Researcher: The target is a DUF1488 family protein from Caballeronia, and the binder is a nanobody.

Target sequence: MRLATYRLLTPASFDFSYATSPTLPIKVPVPEPQISADKSNLTFILPRRGEPVTCIVSRAALEAYFWLAPNADDARTLTVFRNGFGRILAVAERKLLAHPSTHLELSAPDFAKS

Starting nanobody: QVQLQESGGGLVQAGGSLRLSCAASGNIFLIISMGWYRQAPGKERELVASISIQGRTNYADSVKGRFTISRDNAKNTVYLQMNSLKPEDTAVYYCAAGIRLDGDSLLYSVEDVDYWGQGTQVTVSS

The two are predicted to dock like this:
């Protein structure tokens, strides 16, 4: 779902009424990424206006495409994720555009070139 | 908590150039979009330019061809190159960041912005 009426290229001419403040800024803390107890996954949240998207990226994908050593600890895994986040997000965005969802799993095939 | 720090504002003669910078710090993991807004005295804050993490851009019609937004994802820094400046470009310029994944990952209205900088003054004399 998407609020298409807010995505027109007329930001300066948007007629926003201040008689009431119908929308307060949302000050939701952004959760840190979490590594699963068995180390097989990293979970992160992508906030959206509707429901946030819970994303899971497999350790196998990080090992195959992001240079994560198989025996890397949590700190190294988070570093690899942070350094690769732009690429991970690009894949996530493409999948969400094709198949909107509130849950998204990113596995090694999602990062392979076609 | 994300913090945005602008630099590069100042006084410039019409026809001149300025380059604004904005560095993000804090919990920067999930910054998706960055951009620049401006607010002249007595006017609403308006989009100038935005850029997605993949490098897609959006510009206000009034600045197209004169301003260029760019982004260094490794430094979490966004830049605004402002050329051919006019007195009507005089405003406080605010760095903006979005953490929400909606649509094309760009900023349009002020409601798209999750974090604001403190602003930097740009004054263009005639």
């Amino acid at each position: 779902m998407r609020l298409a009426t807010y995505r027109l290229l007329t930001p300066a001419s948007f007629d926003f009424s201040y008689a009431t403040s119908p929308t307060l800024p949302i000050k939701v803390p952004v959760p840190e990424p979490q590594i699963s107890a068995d180390k097989s996954n990293l979970t992160f949240i992508l906030p959206r206006r509707g429901e946030p998207v819970t994303c899971i990226v497999s350790r196998a994908a990080l090992e195959a495409y992001f240079w994560l050593a198989p025996n890397a600890d949590d700190a190294r895994t988070l570093t690899v994720f942070r350094n690769g986040f732009g690429r991970i997000l690009a894949v996530a965005e493409r999948k969400l555009l094709a198949h909107p969802s509130t849950h998204l799993e990113l596995s090694a095939p999602d990062f392979a070139k076609s | 908590q994300v913090q945005l720090q602008e630099s590069g504002g100042g006084l410039v003669q019409a026809g001149g150039s300025l380059r604004l910078s904005c560095a993000a710090s804090g919990n920067i993991f999930l910054i998706i979009s960055m951009g620049w807004y401006r607010q002249a005295p007595g006017k609403e804050r308006e989009l100038v330019a935005s850029i997605s993490i993949q490098g897609r851009t959006n510009y206000a019609d009034s600045v197209k061809g004169r301003f260029t937004i760019s982004r260094d994802n490794a430094k979490n820094t966004v830049y605004l190159q402002m050329n051919s400046l006019k007195p009507e470009d005089t405003a406080v310029y605010y760095c903006a960041a979005g953490i929400r994944l909606d649509g094309d990952s760009l900023l349009y209205s002020v409601e798209d912005v999750d974090y604001w900088g403190q602003g930097t003054q740009v004054t263009v004399s005639s």

How does this design sit?

Modeller: The structures and binding effects I describe are a prediction model's presumably reasonable guesses, not measurements. Numbering is sequential along each chain.

In the binder's CDR1, F29, L30 and I32 cover a hydrophobic target patch including P33, F81, F85 and L89. CDR2 meets the helix carrying target G86 and E93. CDR3 follows the target loop from P47 to R49, where binder L101 makes a backbone hydrogen bond with P47 and binder D112 forms a salt bridge with R49.

Researcher: What does S105T do in CDR3?

Modeller: Predicted affinity is lower than for the starting design. Binder S105 hydrogen-bonds to target E93, whereas the threonine variant has no reliable placement. Threonine keeps the hydroxyl, so its extra methyl, branching close to the backbone, may be the difficulty.

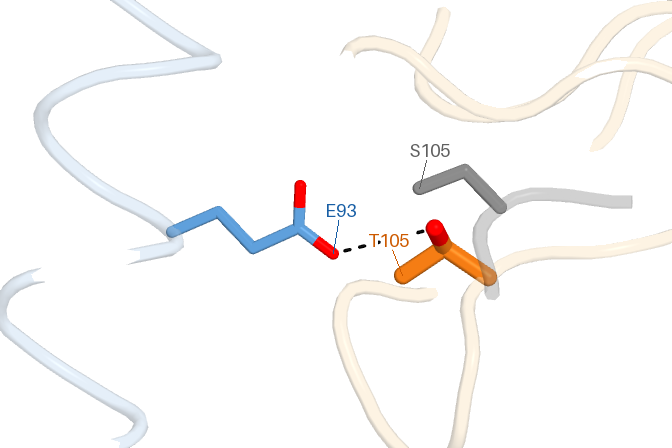
S105T beside target E93, with the old side chain gray, the new one orange and target residues blue. Throughout, dashed lines are the polar contacts of just the one model drawn; a bond that most other predictions lack is treated as absent in the text.

Researcher: And R100H, in the same loop?

Modeller: It comes out behind in the prediction. Binder R100 lies against target P47 and R48. Histidine is shorter and may not cover that stretch, though the variant's pose is too uncertain to tell.

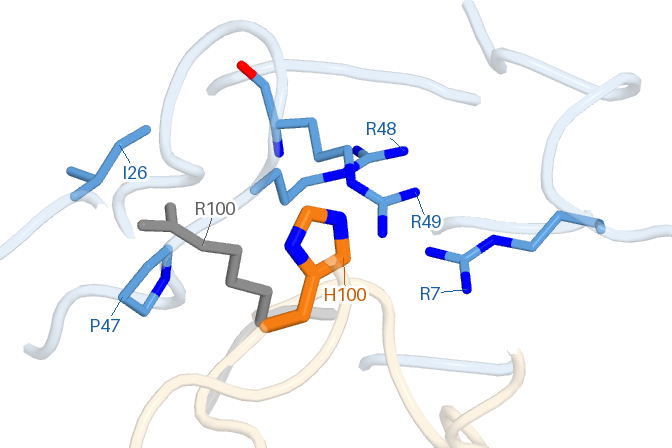
R100H with target residues including P47, R48 and R49.

Researcher: How about I32V in CDR1?

Modeller: This variant underperforms in silico. Binder I32 rests against target L89, and valine, one carbon smaller, plausibly fills that hydrophobic contact less well. There is no dependable pose to check this against.

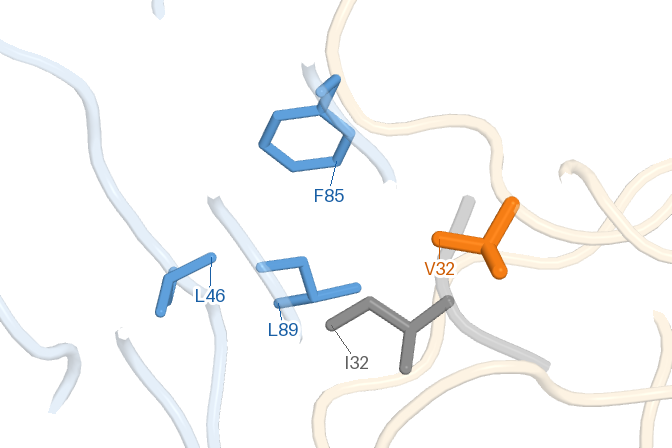
I32V with target L46, F85 and L89.

Researcher: What happens with N27K?

Modeller: Predicted affinity drops, so the starting design remains the current lead. Binder N27 hydrogen-bonds to the backbone of target V30. A long, flexible lysine may not reproduce the short amide's geometry, but where this variant sits is unclear.

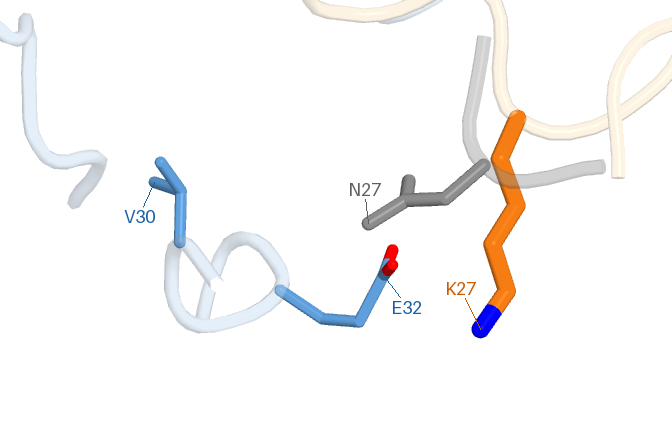
N27K with target V30 and E32.

Researcher: And V113A in CDR3?

Modeller: It comes out far ahead in the prediction and becomes the current lead. Neither valine nor alanine keeps a consistent contact with the target, yet the binder shifts. Binder N27 and F29 now meet target E32, and the backbone of binder I31 hydrogen-bonds to target R82, while binder L30 leaves target V30. The smaller side chain may let CDR3 settle differently, indirectly improving the fit of CDR1.

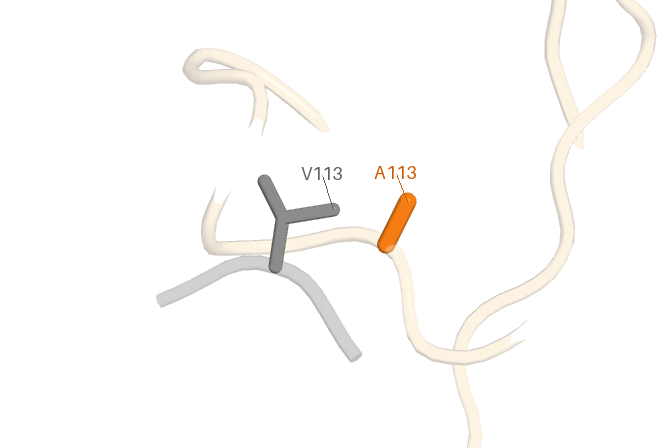
V113A, with no target residue near enough to be drawn.

Researcher: With A113 in place, what does S105N do?

Modeller: Predicted affinity is higher, making V113A/S105N the current lead. Both serine and asparagine hydrogen-bond to target E93, so the contacts alone don't explain the gain. The amide may reach the carboxylate at a better angle, without threonine's branch next to the backbone.

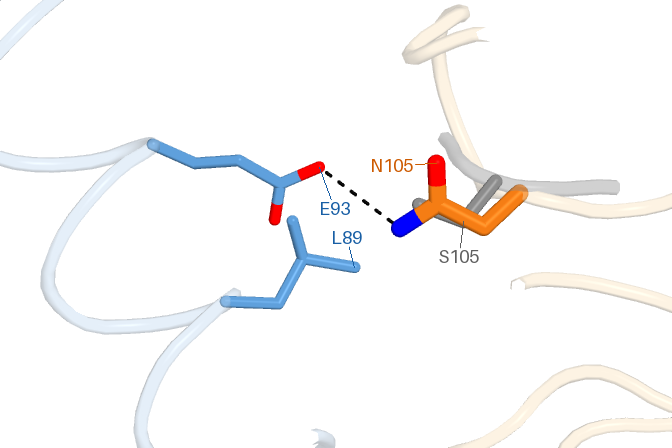
S105N with target L89 and E93.

Researcher: How does I32V fare on this background?

Modeller: It falls far behind the current lead in the prediction. Binder I32 now touches both F85 and L89 on the target, and the valine variant cannot be placed with confidence. A loss on both backgrounds suggests that this patch needs isoleucine's full reach.

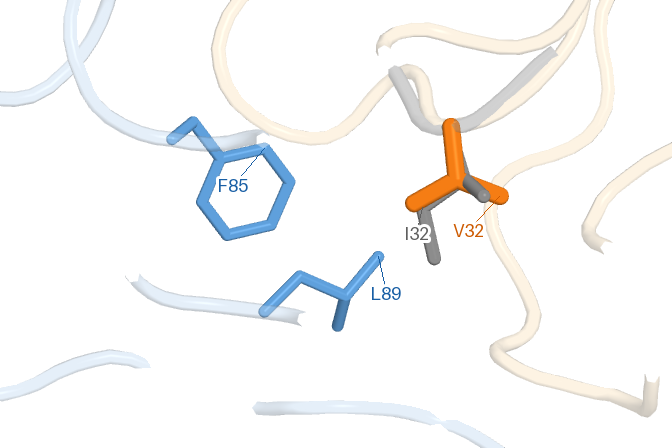
I32V with target F85 and L89.

Researcher: What about A113P?

Modeller: Proline underperforms in silico, so alanine stays. Binder A113 only grazes target I26, and proline has no lasting contact. Binder L106 comes against target E93, but binder N105 loses its hydrogen bond to that residue. Proline's rigid backbone may bend CDR3 away from the favored arrangement.

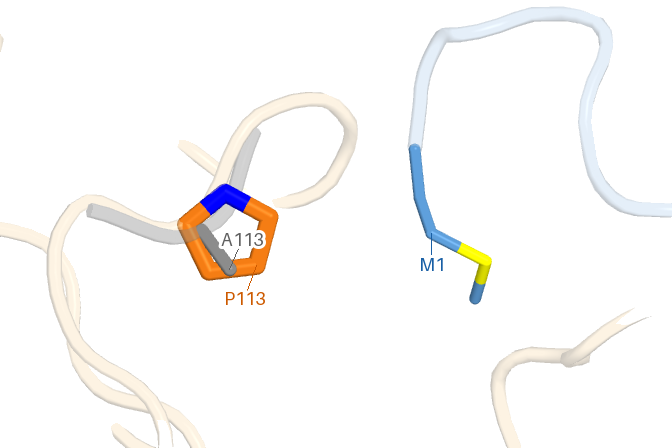
A113P with target M1.

Researcher: And Q54S in CDR2?

Modeller: Predicted affinity is much lower. Binder Q54 lies against target G86 and hydrogen-bonds to its backbone. Serine instead meets target A90 and bonds to E93, and the pose moves. Some contacts appear, such as binder I53 with target L89, but binder N27 loses its bond to target V30, and both it and binder F29 leave target E32. The new contacts apparently don't repay the disturbance to CDR1.

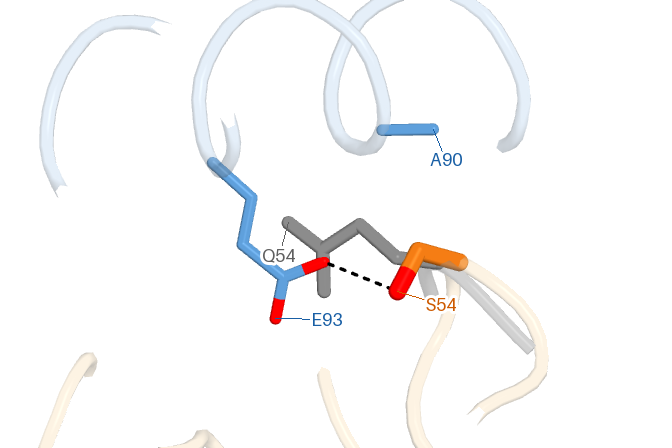
Q54S with target A90 and E93.

Researcher: What does L101F do in CDR3?

Modeller: It underperforms by a wide margin in silico. Binder L101 sits against target L89 and E93, with its backbone bonded to target P47. Phenylalanine keeps all that and adds target L46 and R48, but the binder shifts, and the backbones of its F29 and I31 lose their bonds to target R82. The ring seems to find room at CDR1's expense.

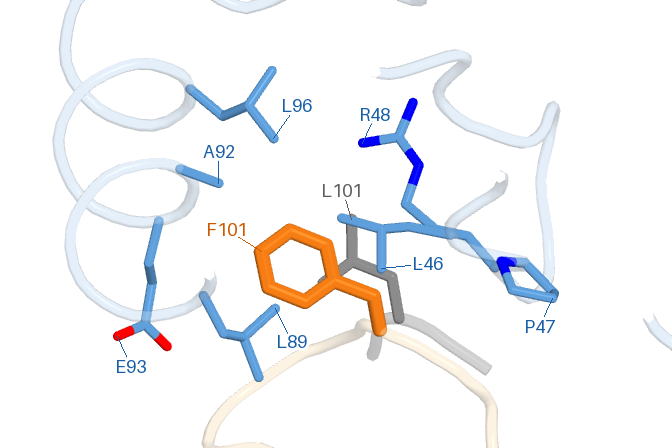
L101F with target residues including L46, P47, R48, L89 and E93.

Researcher: How does Q54I compare?

Modeller: It comes out far behind in the prediction, with no trustworthy pose. Isoleucine's side chain cannot hydrogen-bond to the backbone of target G86 as glutamine's can. Since serine also does poorly, this position probably needs length as well as polarity.

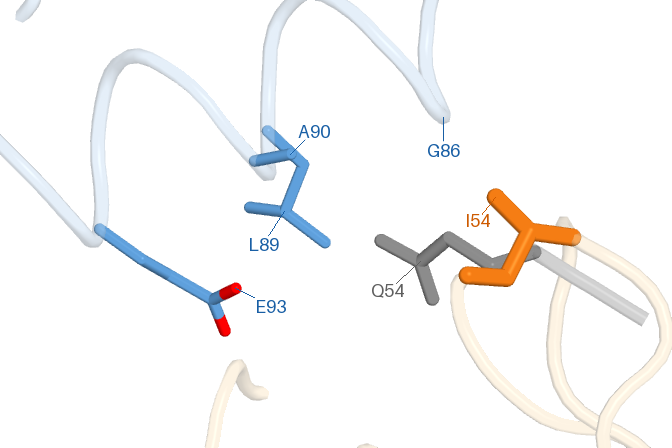
Q54I with target G86, L89, A90 and E93.

Researcher: And F29L in CDR1?

Modeller: Predicted affinity is essentially unchanged, and the current lead keeps phenylalanine. Binder F29 touches target E32, P33 and L78. Leucine trades E32 for target R82 and retains the backbone bond to that arginine, although binder I28 no longer rests against it. An aromatic ring therefore looks dispensable here.

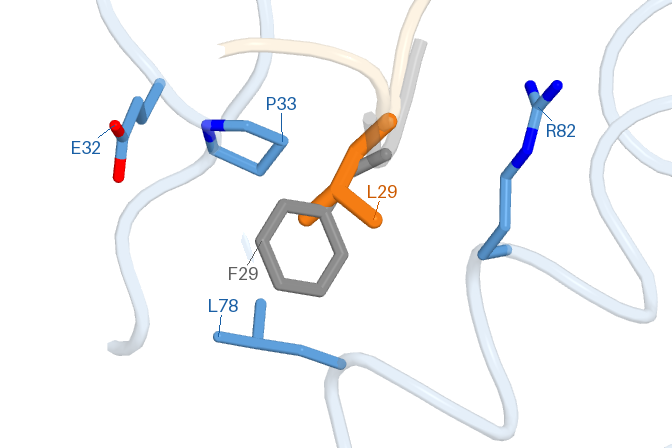
F29L with target E32, P33, L78 and R82.

Researcher: What about the charge reversal E111R in CDR3?

Modeller: Predicted affinity falls sharply. Binder E111 has no persistent partner in the current lead, and arginine only brushes target R49. The pose shifts, breaking the backbone bonds of binder F29 and I31 to target R82, and the bond from binder Q54 to target G86. Repulsion from the target's arginine-bearing loop is one possible cause.

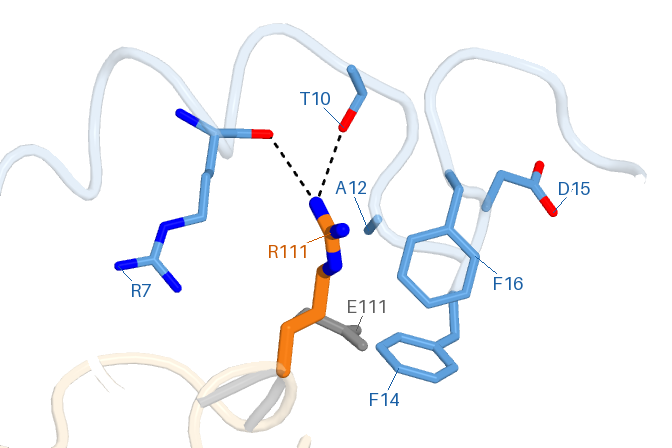
E111R with target residues including R7, F14, D15 and F16.

Researcher: What happens with L30Y in CDR1?

Modeller: The variant lands far behind in the prediction. Binder L30 nestles among target F44, F81 and F85. Tyrosine gives up F81, reaches target V30 and P33, and hydrogen-bonds to the backbone of target P31. The binder moves, and its F29, Q54 and Y115 lose their bonds to target R82, G86 and V28, respectively. Tyrosine may be too long or too polar for leucine's place.

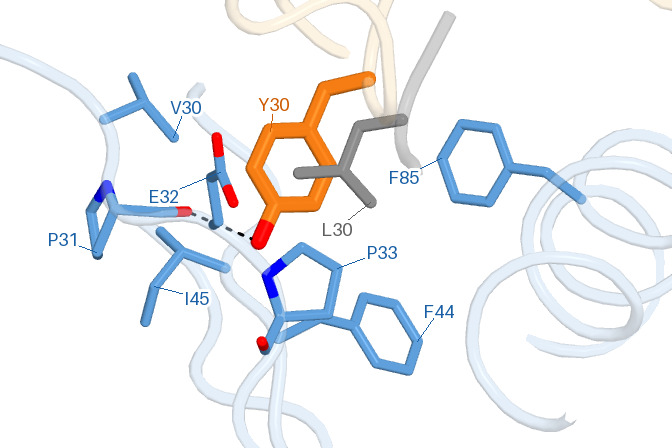
L30Y with target residues including V30, P31, P33, F44 and F85.

Researcher: And D102W in CDR3?

Modeller: It underperforms heavily in silico. Neither residue holds a steady target contact in this comparison. Binder F29 replaces binder I28 in leaning on target R82, and the backbones of binder F29 and I31 lose their bonds to it. The effect looks indirect, and the contacts don't show whether added bulk or lost charge is responsible.

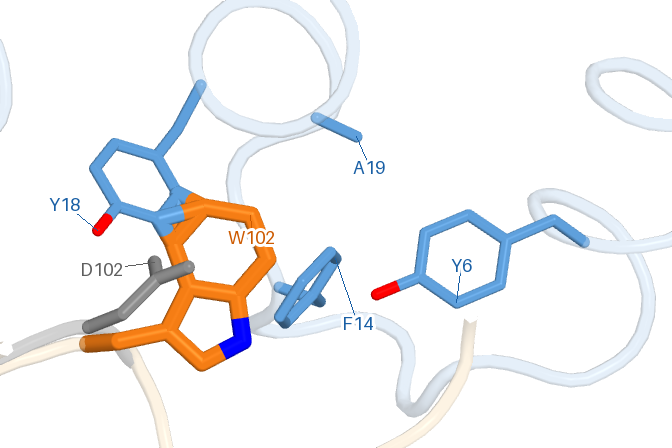
D102W with target Y6, F14, Y18 and A19.

Researcher: What does S52R do in CDR2?

Modeller: It outperforms the current lead in silico and is carried forward. Neither serine nor arginine consistently touches the target. Elsewhere, the backbone of binder I28 gains a bond to target R82 and binder D114 forms a salt bridge with target K27, while binder Y115 loses its bond to target V28. Those gains may account for the result, but how arginine brings them about is unclear.

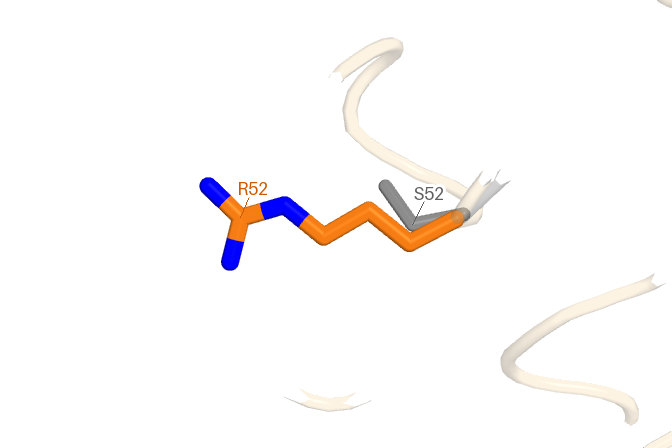
S52R, with no target residue near enough to be drawn.

Researcher: Which design is best overall?

Modeller: S52R/S105N/V113A, which has a confidently modelled interface and much higher predicted affinity than the start.

Its sequence: QVQLQESGGGLVQAGGSLRLSCAASGNIFLIISMGWYRQAPGKERELVASIRIQGRTNYADSVKGRFTISRDNAKNTVYLQMNSLKPEDTAVYYCAAGIRLDGDNLLYSVEDADYWGQGTQVTVSS

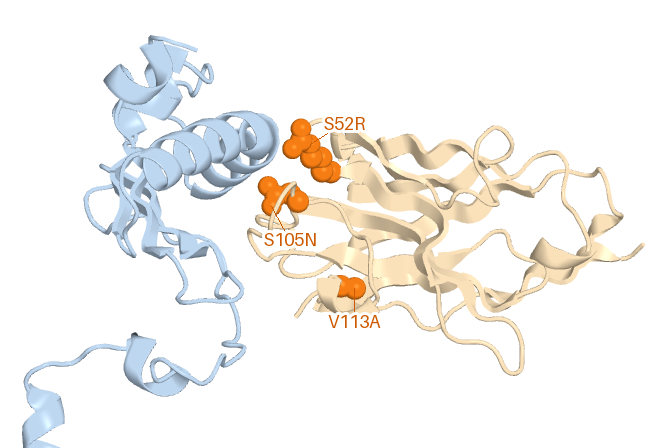
The final complex, with the target pale blue, the binder pale orange and the side chains changed by S52R/S105N/V113A as orange spheres.

Researcher: What does this target want from a binder?

Modeller: The predictions favor closely sized hydrophobic side chains: binder L30 among target F44, F81 and F85, binder I32 against target F85 and L89, and binder L101 between target L46 and L89. Binder position 29 accepts either phenylalanine or leucine.

Around that core, they favor hydrogen bonds, especially between target R82 and the binder's backbone at I28, F29 and I31, along with the backbone pairing of binder L101 and target P47. Amides suit binder positions 27, 54 and 105, facing target V30, G86 and E93. Binder R100 lies along target P47, while binder D102 and D112 pair with target R49, and binder D114 with target K27. Alanine at binder position 113 and arginine at 52 appear to help indirectly.

The predictions argue against shortening binder I32 or Q54, putting aromatic rings at positions 30, 100, 101 or 102, or adding positive charge at 27 or 111. They also disfavor isoleucine at 54, threonine at 105 and proline at 113. Above all, they favor keeping CDR1 seated, because extra local contacts repeatedly come with lower predicted affinity when that loop loses its hydrogen bonds to the target.